# Designing a minibinder against tetratricopeptide repeat protein 28

The target is tetratricopeptide repeat protein 28 from Osteoglossocephalai, possibly just one domain of it.

Target sequence: MKLDKSPFVVVSVIGQELLTASHQGASVVVLEAALKIGTCSLKLRGSVFSALSSAYWSLGNTEKSISYMQQDLEVAKTLGEQELDTCE

The site is mostly helical. Target residues Trp57, Ile66, Met69 and Leu73 form a hydrophobic surface, bordered by polar residues such as Ser53, Ser65 and Thr62 and by the charges of Glu63, Asp72, Lys77 and Glu81.

Starting binder, 90 residues: SSSRTIPKARLLAGLLRRIIARLEDDDVSDDEIERNRSQLKKLVELFVDILGDEYFSEDEADDILDDIDNMSKDELIDLAEELADAAEAV

Backbone model:
């Protein structure tokens, strides 16, 4: 069923909605809680890193914004390596 | 592609513009310049990985990273402006 919701998905969706509503402080708390829950999906983890990077940028925390952007990039590299391996 | 690349390019540009603003502050300290130099090096690495060979080869990025260690404040600003302009054009 497409309606199955892991705790990670529920918490990360709430955190991303808070970011869209410009509640950046609450958003980073909720999104970091999602990371502690964890997920087996690299794609979903990357999305949370991307949202955290944007949230910390809005809060003026450049160092954490850069750090989460780096982690999002590492996910993207891993997903790209999986694609290359499949093609070969 | 454009759905994932454009938001990252816009955030990258924003981070670069903050470095520019800090370095352009008349009262910027040497410690603050060094922190922004370190952040700019990380942003160059991110720029290459997000935007790929469209703007830099990997060898050109390595050369820029080596050059950053010896750049003046004004040179750091010029580099950050070039990267921000490129990221905004995406």
């Amino acid at each position: 069923m497409k309606l199955d919701k892991s705790p990670f998905v529920v918490v990360s969706v709430i955190g991303q909605e808070l970011l869209t509503a410009s509640h950046q402080g609450a958003s980073v708390v909720v999104l970091e809680a999602a990371l502690k829950i964890g997920t087996c999906s690299l794609k979903l983890r990357g999305s949370v890193f991307s949202a955290l990077s944007s949230a910390y940028w809005s809060l003026g925390n450049t160092e954490k914004s850069i750090s989460y952007m780096q982690q999002d990039l590492e996910v993207a590299k891993t997903l790209g390596e999986q694609e290359l391996d499949t093609c070969e | 592609s454009s759905s994932r690349t454009i938001p990252k390019a816009r955030l990258l540009a924003g981070l670069l513009r903050r470095i520019i603003a800090r370095l352009e502050d008349d009262d910027v300290s040497d410690d603050e310049i060094e922190r922004n130099r370190s952040q700019l090096k990380k942003l160059v690495e991110l720029f290459v990985d997000i935007l790929g060979d469209e703007y830099f080869s990997e060898d050109e990025a390595d050369d820029i990273l080596d050059d950053i260690d010896n750049m003046s404040k004004d040179e750091l600003i010029d580099l950050a402006e070039e990267l921000a302009d490129a990221a905004e054009a995406v």

The binder's first helix lays Leu11 and Leu15 against this surface, and its second contributes Leu43 and Leu46. Binder Arg4 and Lys8 form salt bridges with target Asp72, and binder Asp49 with target Lys77.

All structures and binding effects here are predicted by computer, not measured in a laboratory. Each mutant is made from, and compared with, the best design so far. Changes always refer to binder residues.

## What do Gly14 to Lys and Leu83 to Met do?

Predicted affinity rises, and both changes are carried forward. Gly14, in the first helix, only grazes target Trp57, whereas lysine lays its long side chain against the ring. Binder Arg22 stops resting against target Thr62, and position 83 has no lasting target contact either way. Covering Trp57 is the likelier source of the gain, though neither change is tested alone.

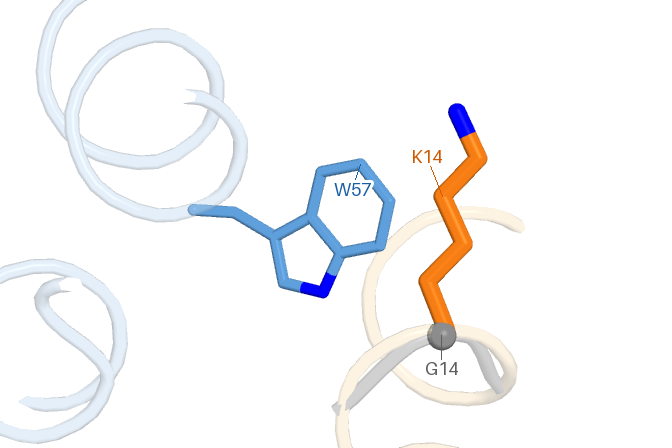
Gly14 to Lys beside target Trp57, with the old side chain gray, the new one orange and target residues blue. Dashes in these pictures mark polar contacts in a single prediction; the description keeps to bonds found in a majority of the models.

## How does a mutant with Leu11 to Asn and Asp49 to Glu fare?

The predicted loss is large, and no reliable bound structure emerges. Leu11 sits against target Ser53, Ser54, Trp57 and Met69, a largely uncharged patch that polar asparagine probably covers poorly. Glutamate keeps the charge Asp49 offers target Lys77, but its extra length may also matter.

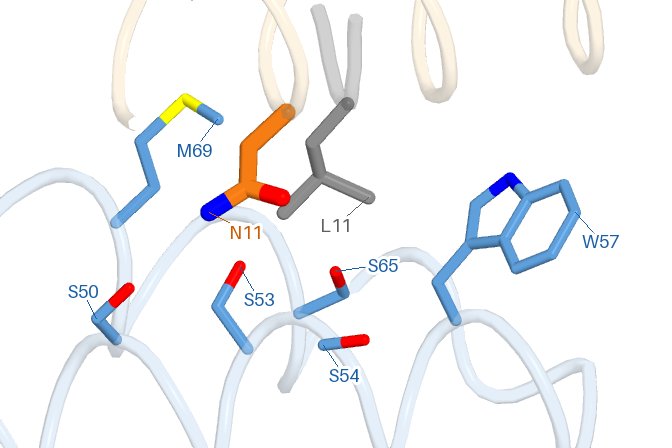
Leu11 to Asn near target Ser53, Ser54, Trp57 and Met69.

## What happens with Lys14 to Gln and Asp69 to Glu?

The pair is expected to reduce affinity. Glutamine still touches target Trp57, and binder position 69, in the third helix, stays clear of the target. The contacts do not explain the loss, although lysine's positive charge may suit the aromatic ring better.

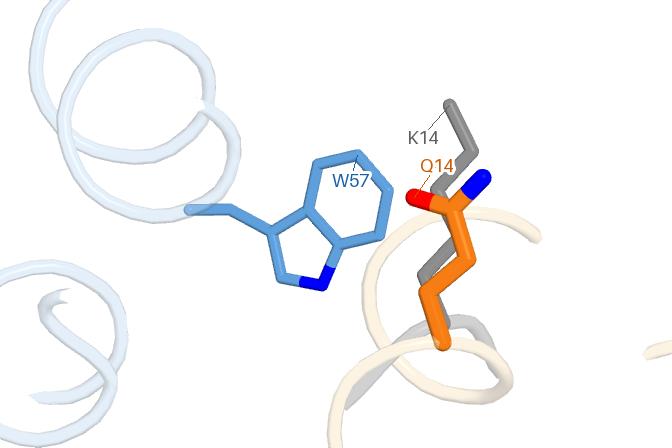
Lys14 to Gln beside target Trp57.

## What is the effect of Leu12 to Val and Gln39 to Asp?

This mutant is predicted to impair binding. Gln39, in the second helix, touches target Thr62 and Ile66 and hydrogen-bonds to Glu63. Aspartate retains only Ile66, and binder Lys42 loses its salt bridge to Glu63, perhaps because one acid now lies near another. Val12 meets target Met69 more firmly than leucine did, but binder Leu15 loses touch with it.

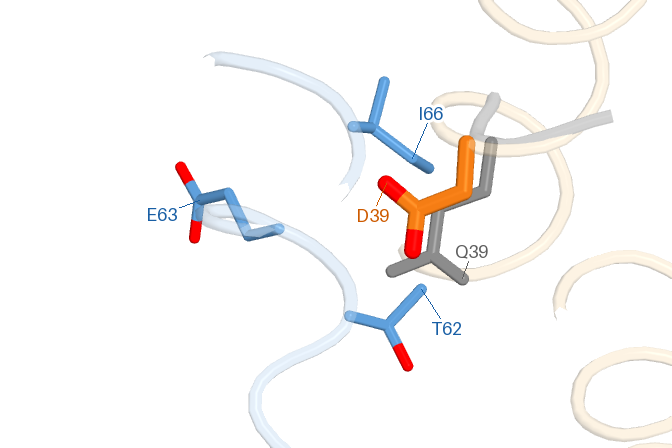
Gln39 to Asp near target Thr62, Glu63 and Ile66.

## What follows from Leu11 to Phe and Lys42 to Glu?

Predicted affinity falls sharply, and the binder cannot be placed with confidence. Phenylalanine may be too bulky for the space between target Trp57 and Met69. Glu42 replaces the salt-bridge partner of target Glu63 with a like charge. Either could be responsible.

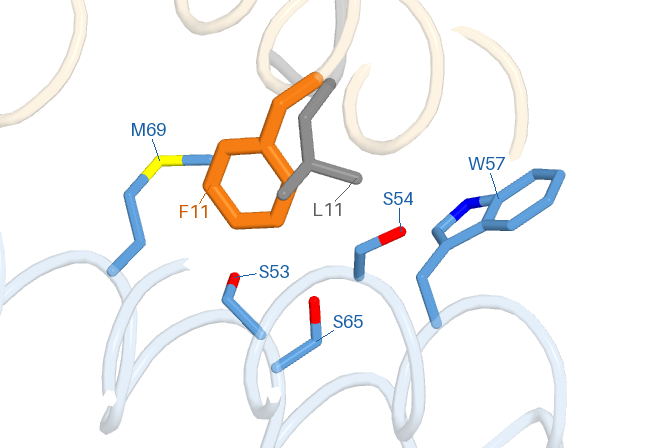
Leu11 to Phe, laid onto the earlier design's pose, near target Ser53, Trp57 and Met69.

## How do Leu11 to Gln and Arg18 to Tyr affect binding?

They are predicted to be strongly deleterious. Gln11 hydrogen-bonds to target Ser53 and still touches Met69, but gives up Ser54 and Trp57. Tyr18 lies against target Trp57 and Thr62 without arginine's hydrogen bond to the Trp57 backbone. Binder Gln39 switches its hydrogen bond from target Glu63 to Thr62, while binder Arg22 loses its bond to Thr62 and Leu15 leaves target Met69. The new contacts apparently cannot replace the old.

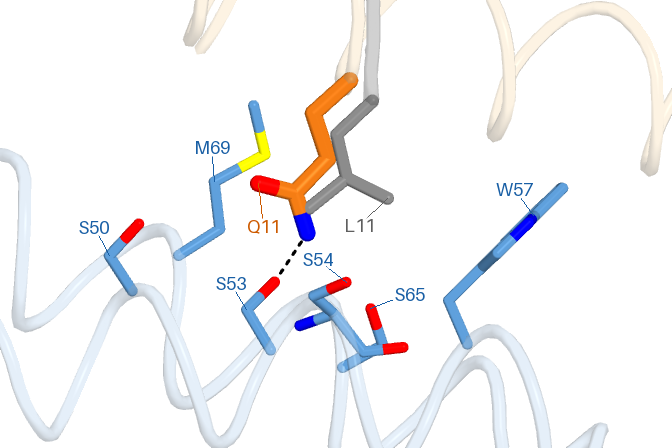
Leu11 to Gln near target Ser53, Ser54, Trp57 and Met69.

## What does Asp78 to Asn do?

It is predicted to be neutral and is not kept. Position 78, in the fourth helix, makes no lasting target contact as either residue, so its charge seems to matter little.

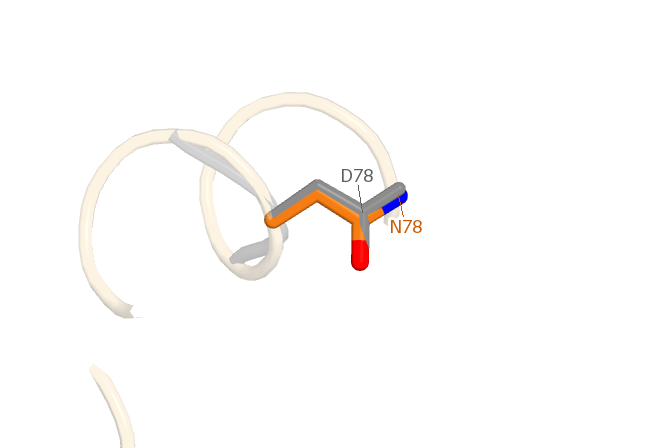
Asp78 to Asn, with no target residue close enough to be drawn.

## What comes of Lys8 to His and Leu15 to Gln?

The result is a large predicted loss, with no dependable model of the complex. Lys8 pairs with target Asp72 and touches Leu73, a role that shorter, mostly neutral histidine may not fill. Leu15 contacts target Trp57, Ile66 and Met69, and glutamine may fit there poorly. The two effects cannot be separated.

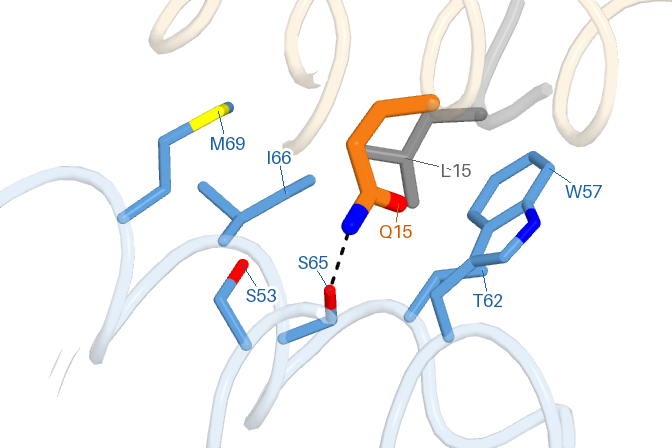
Leu15 to Gln near target Trp57, Ser65, Ile66 and Met69.

## What is the effect of Leu46 to His?

This change alone is expected to reduce affinity greatly, leaving the binding mode uncertain. Leu46, in the second helix, nestles against target Met69, Gln70 and Leu73. A flat, polar ring probably matches neither the shape nor the greasy character of that spot.

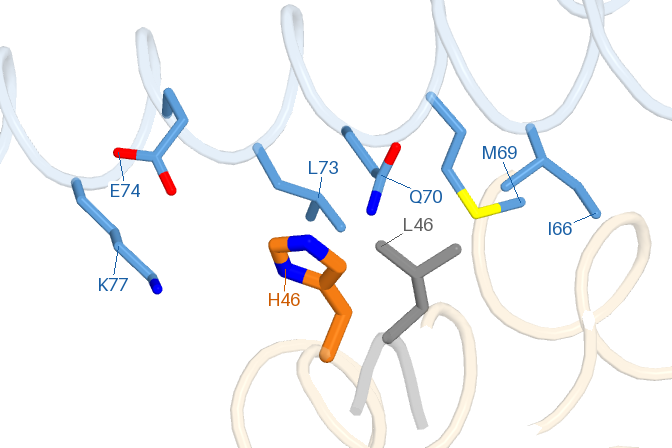
Leu46 to His near target Met69, Gln70 and Leu73.

## How does a mutant with Pro7 to Gln and Leu15 to Asn fare?

It is predicted to improve binding and becomes the best design so far. Asn15 trades leucine's contacts with target Trp57, Ile66 and Met69 for a hydrogen bond to Ser65. Position 15 can therefore be polar, and asparagine's shorter reach may suit it better than glutamine's. Position 7 has no lasting target contact, but removing proline could steady the first helix, so the credit is unresolved.

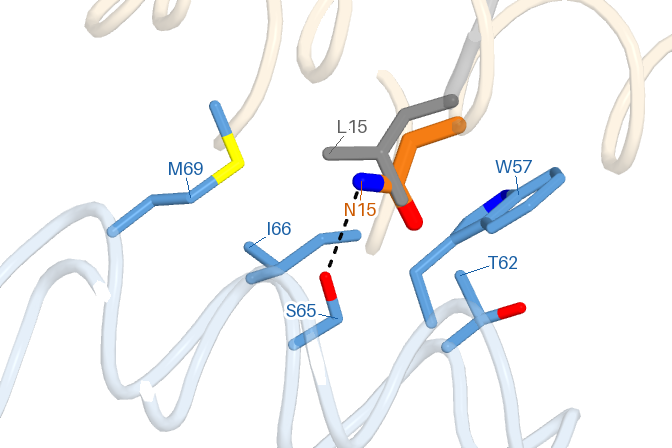
Leu15 to Asn near target Trp57, Ser65, Ile66 and Met69.

## What happens with Arg4 to Val and Leu46 to Glu?

Predicted affinity falls steeply, and no trustworthy pose is found. Valine cannot form Arg4's salt bridge to target Asp72. Glutamate brings a charge to the hydrophobic spot by target Met69 and Leu73, which is plausibly costly given the histidine result.

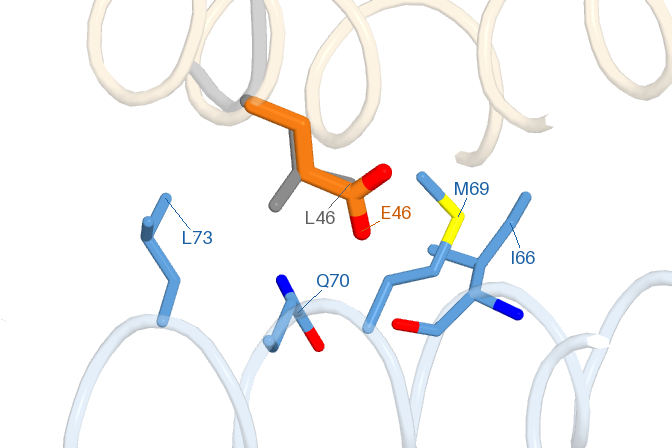
Leu46 to Glu, laid onto the earlier design's pose, near target Met69, Gln70 and Leu73.

## What does Leu12 to Lys do?

It is expected to reduce affinity greatly, and the complex is no longer modelled reliably. Leu12 only brushes target Met69, so lost contact explains little. Lysine may bury a charge or disturb the packing of the binder's own helices.

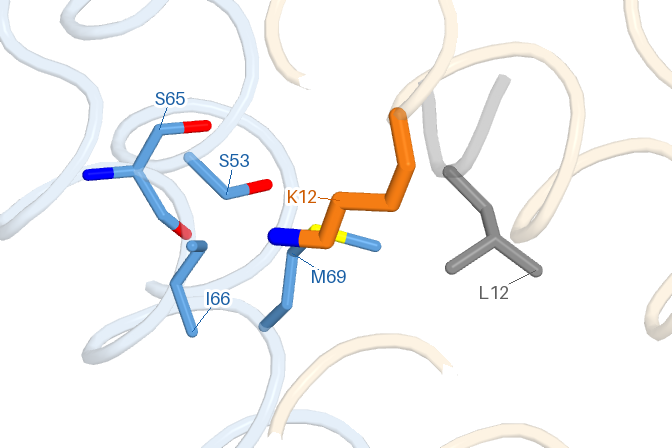
Leu12 to Lys, laid onto the earlier design's pose, near target Ser65, Ile66 and Met69.

## What follows from Arg4 to Asn and Gln39 to Phe?

A large predicted loss follows, with the binder's position left in doubt. Asparagine lacks the charge that pairs Arg4 with target Asp72. Phenylalanine cannot make Gln39's hydrogen bond to target Glu63 and may crowd Thr62 and Ile66. Either change could account for the result.

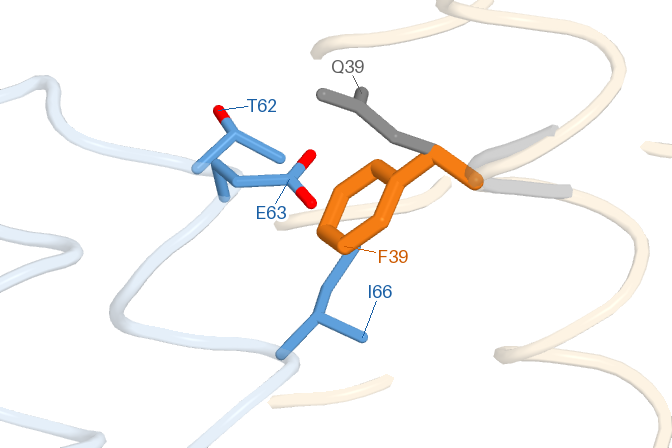
Gln39 to Phe, laid onto the earlier design's pose, near target Thr62, Glu63 and Ile66.

## How does Lys8 to Arg affect binding?

It is expected to enhance affinity and is carried forward. In the best design so far, Lys8 only skims target Met69, Asp72, Leu73 and Ala76. Arginine forms salt bridges with both Asp72 and Glu81, probably because its longer side chain and broad charged tip can span them.

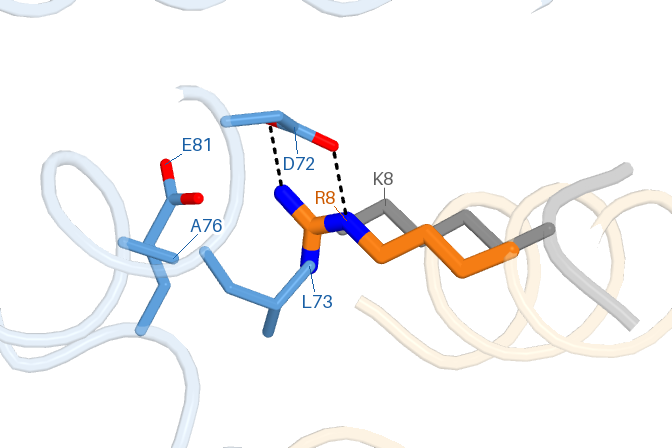
Lys8 to Arg near target Asp72, Leu73, Ala76 and Glu81.

## What comes of Lys42 to Ser and Ile50 to Phe?

The pair is predicted to be deleterious. Ser42 hydrogen-bonds to target Gln70 but gives up lysine's Glu63 salt bridge and Ile66 contact. Phe50 extends isoleucine's contact with target Leu73 to Met69 and Asp72, and binder Leu12 settles against Met69. However, binder Leu11 leaves target Trp57, Gln39 loses its bond to target Glu63, and Asp49 lies less closely against target Lys77. These losses seem to outweigh the added contact.

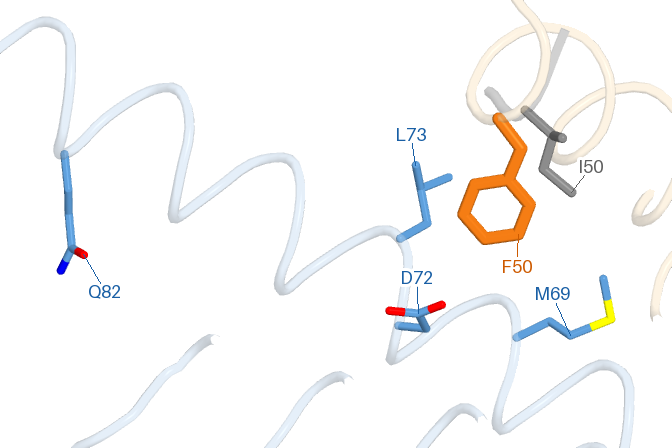
Ile50 to Phe near target Met69, Asp72, Leu73 and Gln82.

## What is the effect of Arg8 to Lys and Leu46 to Met?

Predicted affinity falls. Lys8 touches target Leu73 but lacks the salt bridges to Asp72 and Glu81, while Met46 keeps leucine's contacts with target Met69, Gln70 and Leu73. Undoing the earlier arginine gain may be explanation enough, so methionine's own effect remains unknown.

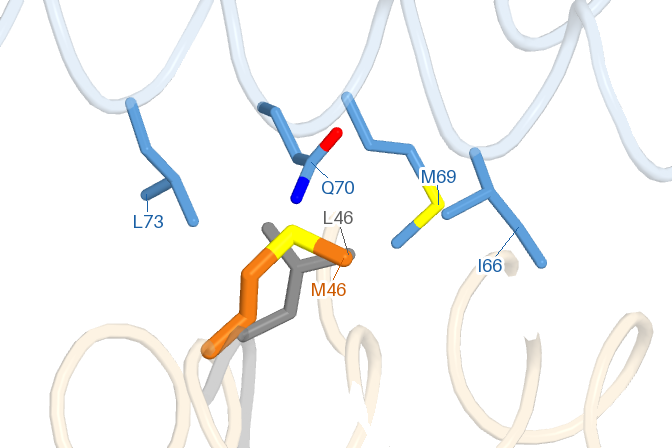
Leu46 to Met near target Ile66, Met69, Gln70 and Leu73.

## Which design is best overall?

The best design carries Pro7 to Gln, Lys8 to Arg, Gly14 to Lys, Leu15 to Asn and Leu83 to Met. Its interface is modelled with confidence, and its predicted binding is far better than that of the starting binder.

Final sequence: SSSRTIQRARLLAKNLRRIIARLEDDDVSDDEIERNRSQLKKLVELFVDILGDEYFSEDEADDILDDIDNMSKDELIDLAEEMADAAEAV

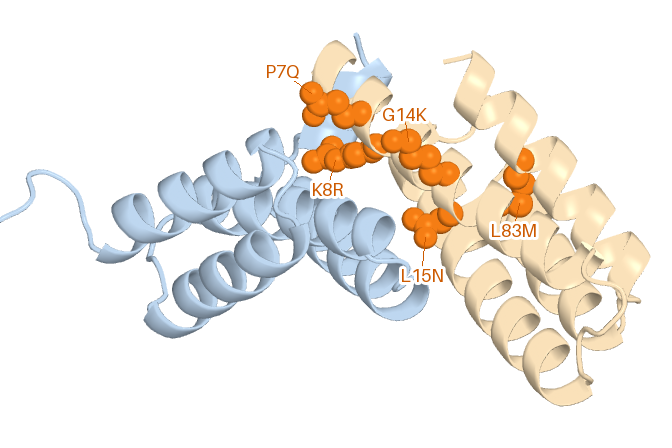
The final complex, with the target pale blue, the binder pale orange and the side chains that differ from the start as orange spheres.

## What does this target want from a binder?

The predictions favor a hydrophobic center: binder Leu11 against target Trp57 and Met69, Leu46 against Met69 and Leu73, Leu43 against Ile66, and Ile50 against Leu73. Around target Trp57 they favor long, basic side chains, binder Lys14 and Arg18. Nearby, binder Asn15 and Arg22 supply hydrogen bonds to target Ser65 and Thr62.

At the rim they favor complementary partners: binder Arg4 and Arg8 for target Asp72, with Arg8 also reaching Glu81; binder Gln39 and Lys42 for target Glu63; and binder Asp49 for target Lys77.

The predictions argue most directly against histidine at binder position 46 and lysine at position 12, and for arginine over lysine at position 8. Paired changes also suggest avoiding polar or bulky replacements for Leu11, a charge at position 46, acids facing target Glu63, and the loss of Arg4's charge.